The starting design was an 86-residue helical minibinder that lay against its target, a bacterial TNase-like domain-containing protein, chiefly through its first and fourth helices.

Target: MYEYRATVDRIVDGDTVDFIVQLGFNISIKIRTRLAGVDTPERGHPDWGSATTLCRELLVEKALANDRNDMSVIIRTSKTGKYGRWIVHIDGVTDKLAERWPYKK

Starting binder: SLSKKEVEKEERLVVLLIREIIEKMDKYPKEQRKLKKALDAGDYSGTLKRLRKANKKIQDNDLGNLVKEGIGRANRLIKHKRELAQ

The predicted pose of the binder on its target:
């Protein structure tokens, strides 16, 4: 598992976020990620909007809490073997979202 | 009244919310382009105008609700920024 400094590019919904990930040496990449352990309501569900709002608020709060004044968060990444998607853990964000909308296999 | 730090937080939330709206507006490409242009320019009054025009056209319930939230938050942000400048 690797850790990267990243900024939110766009929130797709409550468990899917696009990040700009810093790789060092002035190199960054844009990746679409799934939030680890989280399965928020899909579009059409009455709670879709509130789940997306909570994700946005938690990410902004996390980004503003760091000492760097650059709106970054630390993401820990892995990829799922089945679909090849990037899975990210974010302390104080993914754990709180999973309390409301845990992923259950 | 909000502090400078609180206004910065609200501004970040508004920008992300409007980017979420833009991502979902492929069915309204003219309004999508105008909204993106206003947001990229940091023109929140223009952004609010574009959100209100989009609100009249959007029939999708989820996107419509997101746009209504965007209108409310952009309106409050404009007020907070004006108060901070005084």
């Amino acid at each position: 598992m690797y850790e990267y400094r990243a900024t939110v590019d766009r929130i797709v919904d409550g468990d899917t976020v696009d990040f700009i990930v810093q790789l060092g040496f002035n190199i960054s990449i844009k990746i679409r990620t799934r939030l680890a352990g989280v399965d928020t309501p899909e579009r059409g569900h009455p709670d879709w909007g509130s789940a997306t709002t909570l994700c946005r608020e938690l990410l902004v709060e996390k980004a503003l809490a760091n000492d760097r004044n650059d709106m970054s968060v630390i993401i820990r990444t892995s990829k799922t073997g089945k679909y090849g998607r990037w899975i990210v853990h974010i302390d104080g964000v993914t754990d709180k979202l999973a309390e409301r909308w845990p992923y259950k296999k | 009244s909000l502090s400078k730090k609180e206004v910065e937080k609200e501004e970040r939330l508004v920008v992300l919310l409007i980017r979420e709206i833009i991502e979902k507006m492929d069915k309204y490409p003219k309004e999508q382009r105008k909204l993106k242009k206003a947001l990229d320019a940091g023109d929140y009054s223009g952004t609010l105008k574009r959100l209100r025009k989009a609100n009249k056209k959007i029939q999708d319930n989820d996107l419509g609700n997101l746009v209504k939230e965007g209108i409310g938050r952009a309106n409050r942000l404009i007020k907070h920024k004006r108060e901070l400048a005084q």

The binder's first helix crossed a target helix bearing Arg56, Val60 and Leu64 and reached the strand around Ile11. Its fourth helix and the preceding loop met target Arg43, Trp48 and Arg56. All structures and outcomes here were computed, with nothing measured in a laboratory. Each trial mutated the current lead, the best binder so far.

## Trial 1: Arg12Trp

Binder Arg12, on the first helix, rested against target Met71. The binder with Arg12Trp was predicted to outbind the starting design and became the current lead. The tryptophan kept Met71 and also covered target Val60, Ala63, Leu64, Asn69 and Asp70. Its broad ring probably suited this largely nonpolar patch better than a flexible, charged chain.

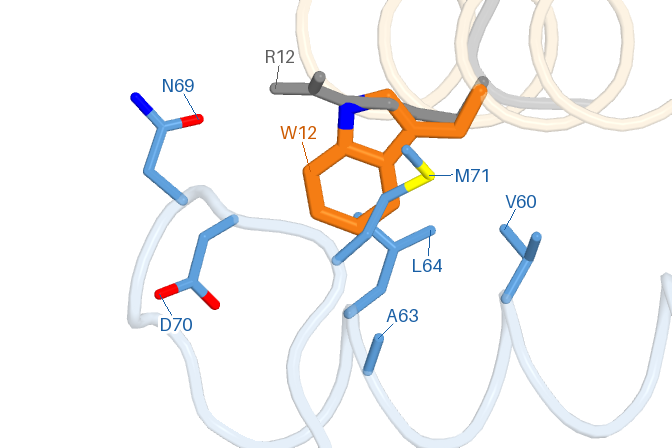
Arg12Trp amid target Val60, Ala63, Leu64 and Met71, with the old side chain gray, the new one orange and target residues blue. The close-ups each come from a single predicted structure, whose polar contacts are dashed; the text counts only contacts that most of the models share.

## Trial 2: Asp62Glu

Binder Asp62, on the fourth helix, lay against target Trp48 and Arg43, forming a salt bridge with the arginine and a hydrogen bond to the Gly44 backbone. Asp62Glu lowered the predicted affinity and was dropped. Glutamate held only Arg43, and several binder contacts elsewhere disappeared. With charge conserved, the extra length was the likely problem.

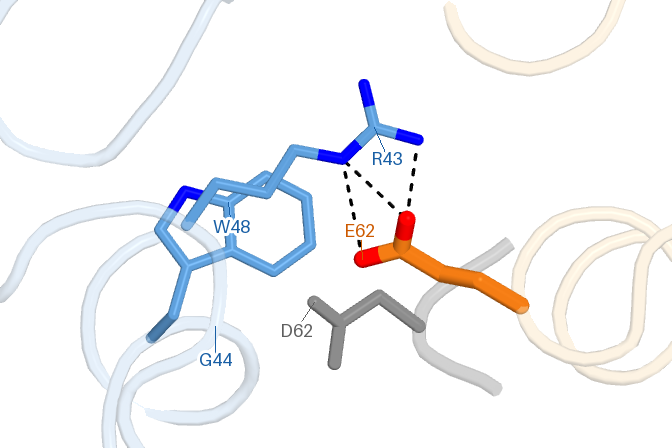
Asp62Glu beside target Arg43, Gly44 and Trp48.

## Trial 3: Leu16Trp/Leu17Glu/Glu20His

These first-helix residues all met target Arg56, Glu20 through a salt bridge. Binder Leu16 also touched target Val8 and Met71, and Glu20 touched target Ile11. When the mutations were introduced, predicted binding weakened sharply, and the lead stood. No reliable bound arrangement emerged. Crowding or the loss of Glu20's charge could have contributed, but the effects were inseparable.

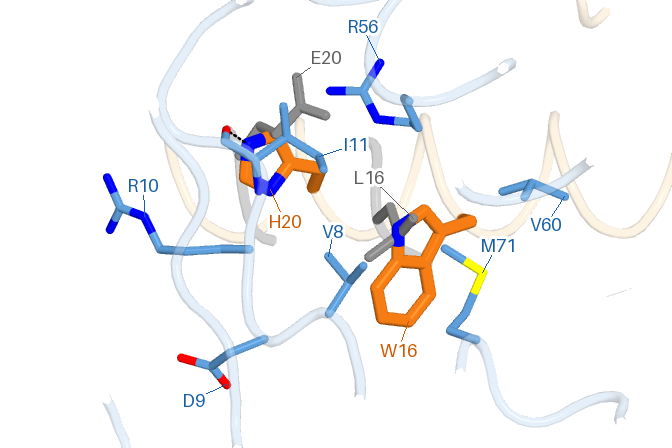
Leu16Trp and Glu20His near target Val8, Ile11 and Arg56.

## Trial 4: Glu20Tyr

Here binder Glu20, the partner of target Ile11 and Arg56, was changed alone. The predicted result was a major setback, and the mutation was discarded. The model could not place the binder with confidence. Tyrosine is bulkier and uncharged, so it presumably could not replace the pairing with arginine.

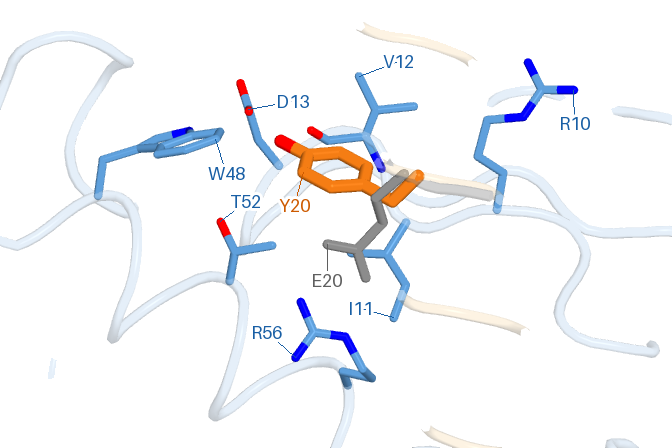
Glu20Tyr laid onto the earlier design's pose, near target Ile11, Trp48 and Arg56.

## Trial 5: Glu23Gly

Binder Glu23, on the first helix, formed salt bridges with target Arg10 and Arg32. With Glu23Gly, the binder was expected to bind more tightly, and it became the current lead. Glycine merely grazed Arg10, and salt bridges from binder Glu69 and Arg73 also lapsed. The contacts did not explain the gain.

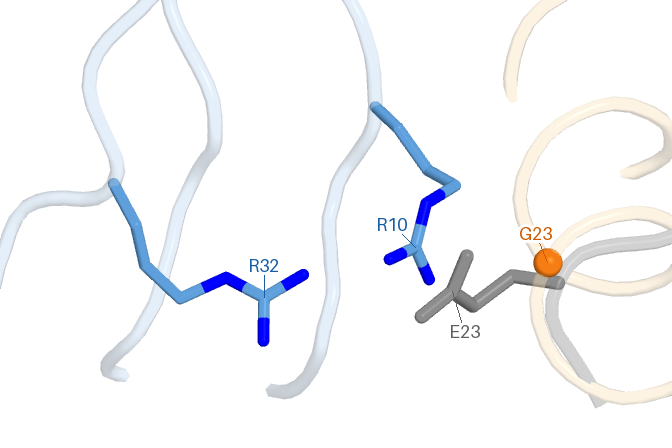
Glu23Gly opposite target Arg10 and Arg32.

## Trial 6: Arg19Lys

Binder Arg19, on the first helix, hydrogen-bonded to the backbone of target Val8 and Asp9. The binder with Arg19Lys roughly matched the current lead in predicted binding and was not adopted. Lysine kept the Asp9 bond and leaned on target Arg10, suggesting that either long, basic side chain could serve this strand.

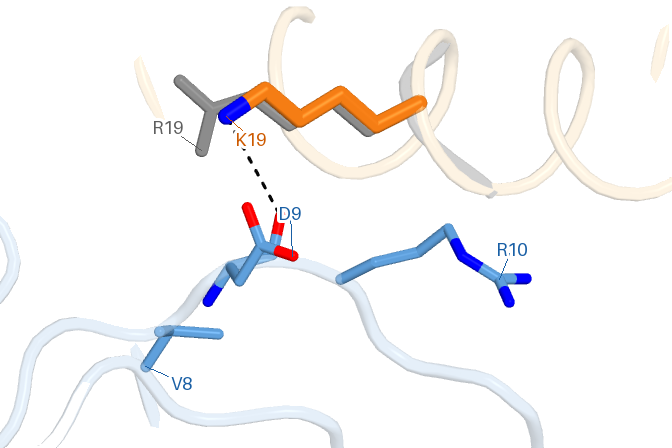
Arg19Lys along target Val8, Asp9 and Arg10.

## Trial 7: Lys5Arg/Glu8Leu/Leu17Ile

On the binder's first helix, Lys5 and Glu8 had no lasting target contacts, while Leu17 touched target Arg56. Together the mutations raised the predicted affinity, and all were carried forward. Binder Arg5 and Leu8 both settled against target Leu64, with Arg5 also hydrogen-bonding to its backbone, and Ile17 stayed on Arg56. Fuller enclosure of Leu64 may have helped, though no single mutation could be credited.

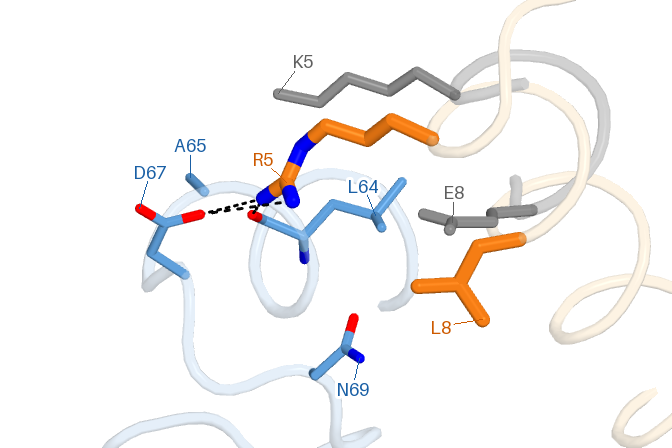
Lys5Arg and Glu8Leu around target Leu64, Ala65 and Asn69.

## Trial 8: Leu16Tyr/Lys24Arg/Asp62Gly

Binder Leu16 sat among target Val8, Arg56 and Met71. Binder Lys24, farther along the first helix, touched target Trp48 and bonded to the Val12 backbone, while Asp62 engaged target Arg43, Gly44 and Trp48. With these substitutions, modelled binding weakened greatly, and the lead was retained. Tyr16 additionally reached target Ile11 and Val60, but Gly62 lost its grip, and Arg24 gave up the Val12 bond and approached the like-charged target Arg43. Those losses, or crowding by tyrosine, may have been responsible.

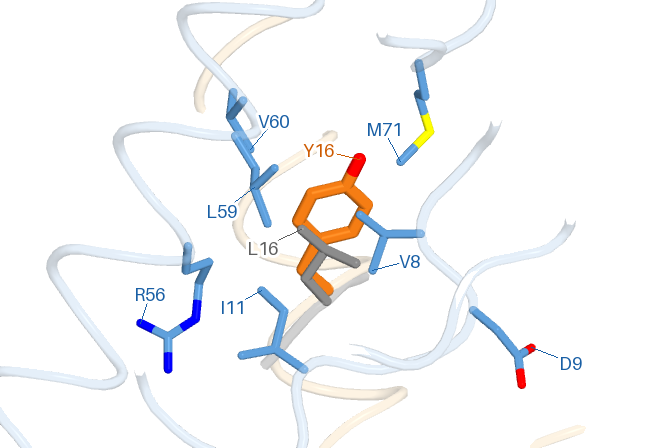
Leu16Tyr among target Val8, Ile11, Arg56, Val60 and Met71.

## Trial 9: Leu16Asp

Binder Leu16, nestled against target Val8, Arg56 and Met71, was now replaced alone. The prediction amounted to a severe setback, so leucine stayed. No dependable complex was obtained. Despite the nearby arginine, burying a short, charged side chain among nonpolar groups was probably costly.

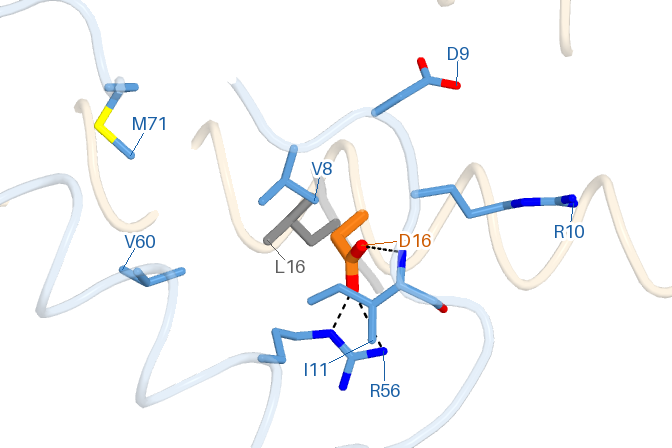
Leu16Asp near target Val8, Arg56 and Met71.

## Trial 10: Asp60Trp

Binder Asp60, in a loop, formed a salt bridge with target Arg43. With Asp60Trp, the binder was expected to bind about as tightly, leaving the lead unchanged. Tryptophan found no steady partner, and a few contacts shifted elsewhere. The bridge appeared dispensable, perhaps because binder Asp62 also paired with Arg43.

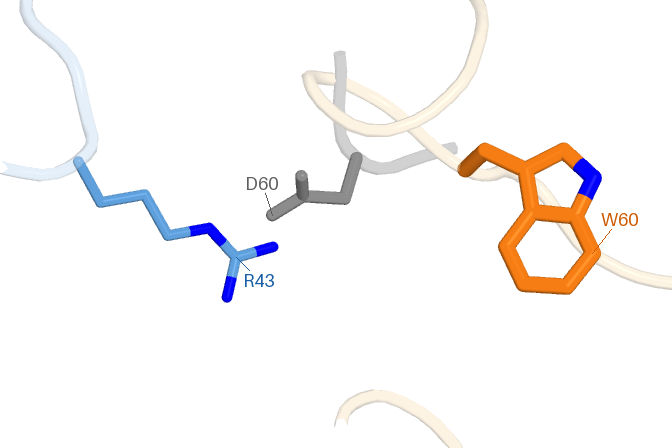
Asp60Trp near target Arg43.

## Trial 11: Leu66Lys

Binder Leu66, on the fourth helix, only brushed target Arg56 in the current lead. The binder with Leu66Lys underperformed the lead in predicted binding and was set aside. Lysine brought positive charge close to Arg56, while binder Lys24 left target Val12 and Trp48 and approached Arg43. Charge repulsion was a plausible cause.

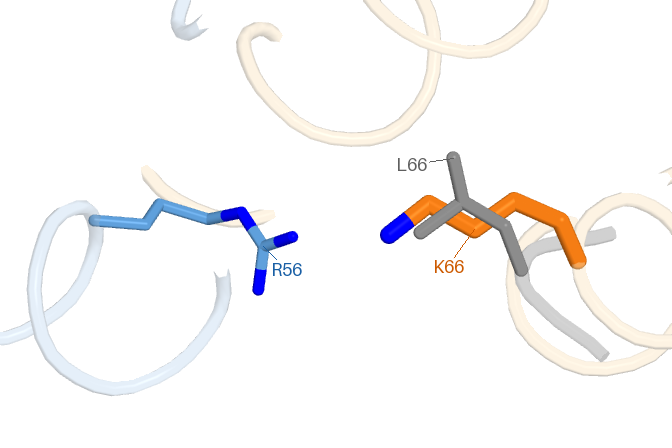
Leu66Lys beside target Arg56.

## Trial 12: Glu20Ile

This mutation returned to binder Glu20, which touched target Ile11 and paired with Arg56. Glu20Ile lowered the predicted affinity steeply and was rejected. The binder's placement became uncertain. Since a compact aliphatic residue fared poorly, as tyrosine had, the missing carboxylate seemed a better explanation than bulk.

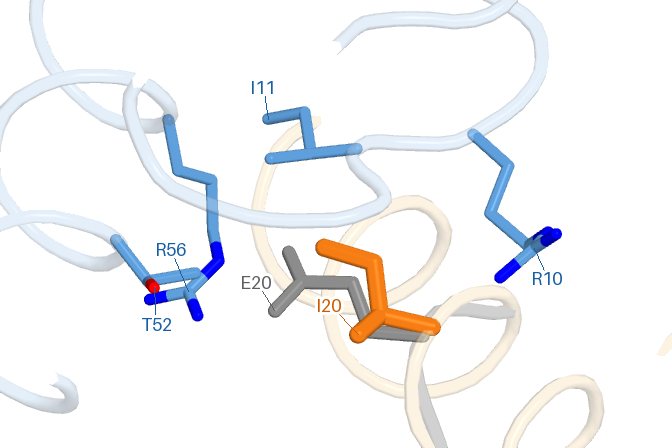
Glu20Ile laid onto the earlier design's pose, near target Ile11 and Arg56.

## Trial 13: Glu69Asp

In the current lead, binder Glu69 again bridged from the fourth helix to target Arg56. When Glu69Asp was introduced, predicted binding stayed about the same, and glutamate was kept. The shorter aspartate scarcely reached Arg56, suggesting that this bridge contributed little.

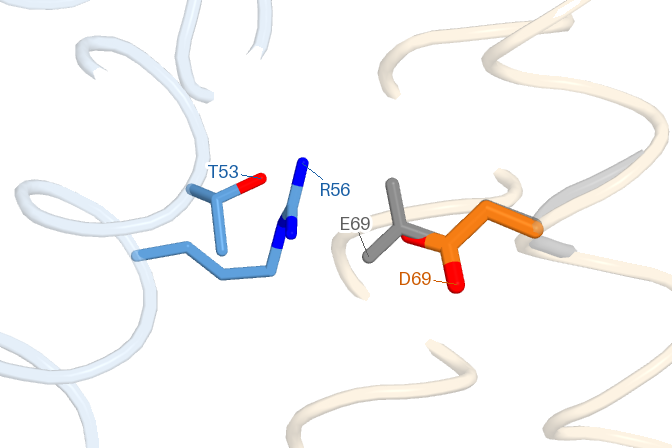
Glu69Asp near target Thr53 and Arg56.

## Trial 14: Glu69Asn

Glu69Asn removed the charge of the same binder residue, the partner of target Arg56. The change was predicted to be neutral and was not retained. Asparagine made only glancing contact with Arg56, and salt bridges from binder Asp62 and Arg73 lapsed too. Position 69 apparently needed no charge, perhaps because binder Glu20 already paired with that arginine.

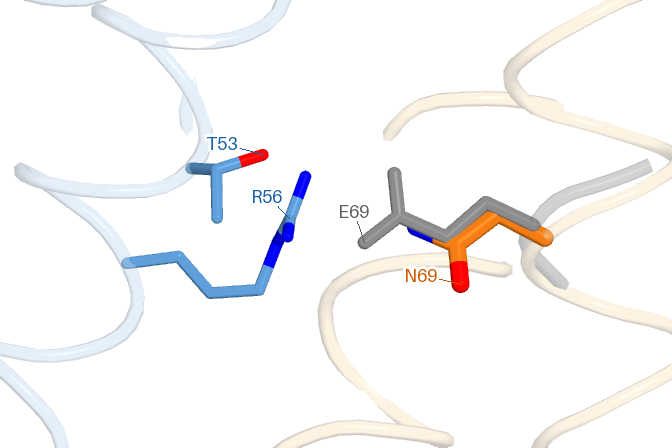
Glu69Asn near target Thr53 and Arg56.

## Trial 15: Arg5Lys/Trp12Glu/Glu20Lys

Binder Arg5 held target Leu64, Trp12 covered the patch from target Val60 to Met71, and Glu20 met target Ile11 and Arg56. With these mutations, the binder was expected to bind far less tightly, and the lead remained. No convincing docked structure resulted. An acid facing the nonpolar patch and a base facing Arg56 were both plausible liabilities, though their shares were unknown.

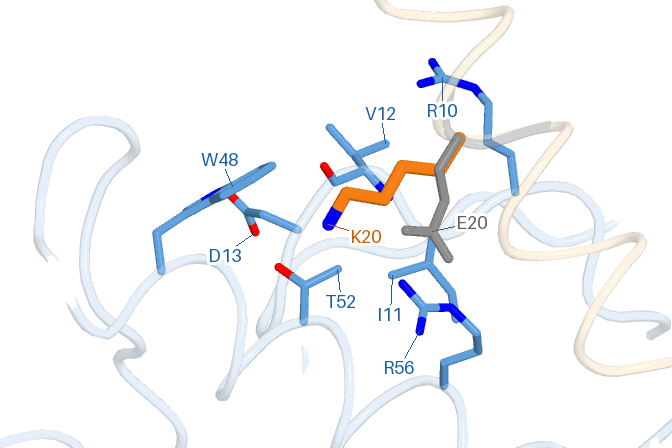
Glu20Lys laid onto the earlier design's pose, near target Ile11, Trp48 and Arg56.

## Trial 16: Leu8Gln

Binder Leu8 rested on target Leu64. The binder with Leu8Gln was predicted to bind about as well as the current lead, which was kept. Glutamine made the same contact, so this position apparently did not require a strictly hydrophobic residue.

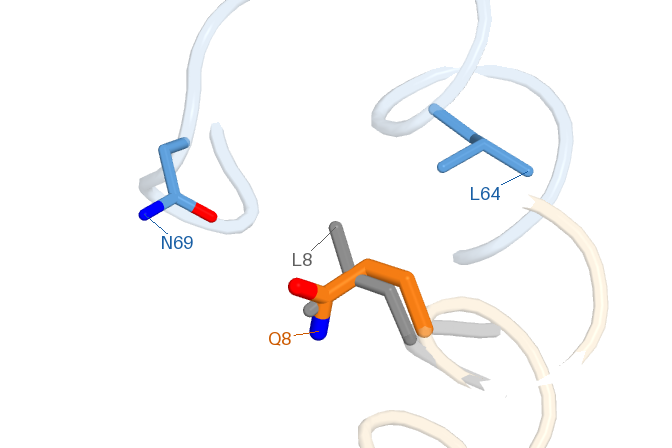
Leu8Gln near target Leu64 and Asn69.

## Trial 17: Lys9Tyr/Lys24Trp/Glu69Ala

Binder Lys9, on the first helix, touched target Leu64 and formed a salt bridge with Glu61. Binder Lys24 met target Val12 and Trp48 near the like-charged Arg10, and Glu69 paired with target Arg56. The mutations left predicted affinity essentially unchanged and were not carried forward. Tyr9 lay on target Val60 and Leu64, Trp24 lay on target Arg43 and Trp48, and Ala69 lost contact. Aromatic packing may have offset the lost polar interactions, or those may have mattered little.

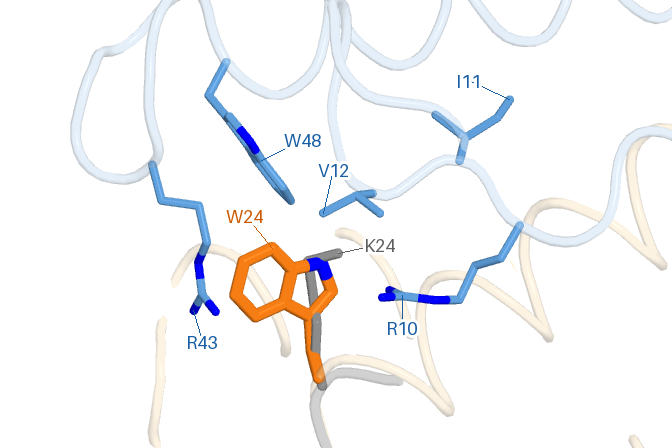
Lys24Trp near target Val12, Arg43 and Trp48.

## Trial 18: Lys9Phe/Trp12Met/Leu13Gln

Binder Lys9 engaged target Glu61 and Leu64, Trp12 spanned the patch around target Val60 and Met71, and neighboring Leu13 touched target Arg56, Glu57 and Val60. When these mutations were introduced, predicted binding weakened, and the lead stood. Phe9 gained target Val60 but lost the salt bridge, Met12 missed target Ala63 and Asp70, and Gln13 kept only Val60. Thinner coverage of the target helix was a likely cause, although no mutation was isolated.

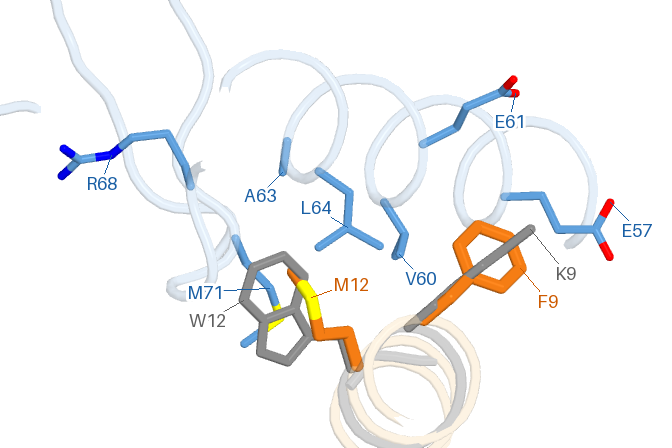
Trp12Met and Lys9Phe near target Val60, Glu61, Leu64 and Met71.

## The resulting design

The best design came from trial 7 and carried Lys5Arg/Glu8Leu/Arg12Trp/Leu17Ile/Glu23Gly. It had a confidently modelled interface and was predicted to bind far better than the start.

Final binder: SLSKREVLKEEWLVVLIIREIIGKMDKYPKEQRKLKKALDAGDYSGTLKRLRKANKKIQDNDLGNLVKEGIGRANRLIKHKRELAQ

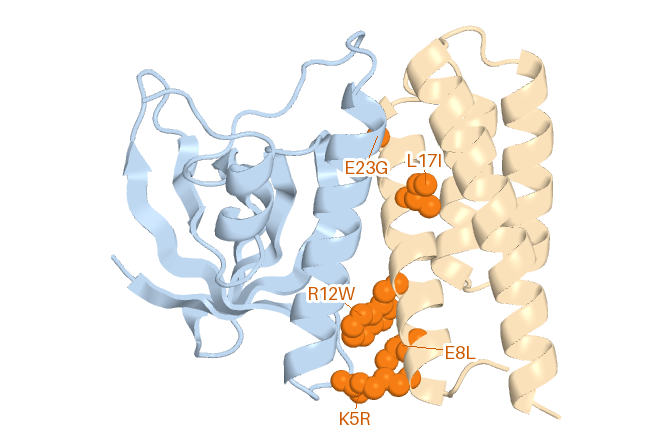
The final complex, with the target pale blue, the binder pale orange and side chains differing from the start as orange spheres.

The predictions favored a binder anchored by its first helix: tryptophan at position 12 over target Val60, Leu64 and Met71, leucine at 16 against target Val8 and Met71, and glutamate at 20 paired with target Arg56. On the fourth helix, they preferred the short aspartate at 62 beside target Arg43 and Trp48. Glycine at binder position 23 beat glutamate for unclear reasons, while Arg5, Leu8 and Ile17 were supported only as a group. Binder positions 8, 19, 60 and 69 tolerated the single substitutions tried, so a modelled salt bridge was not necessarily an important one. The predictions argued against removing the acid at 20, placing an acid at 16, lengthening the side chain at 62, or adding positive charge at 66 beside target Arg56.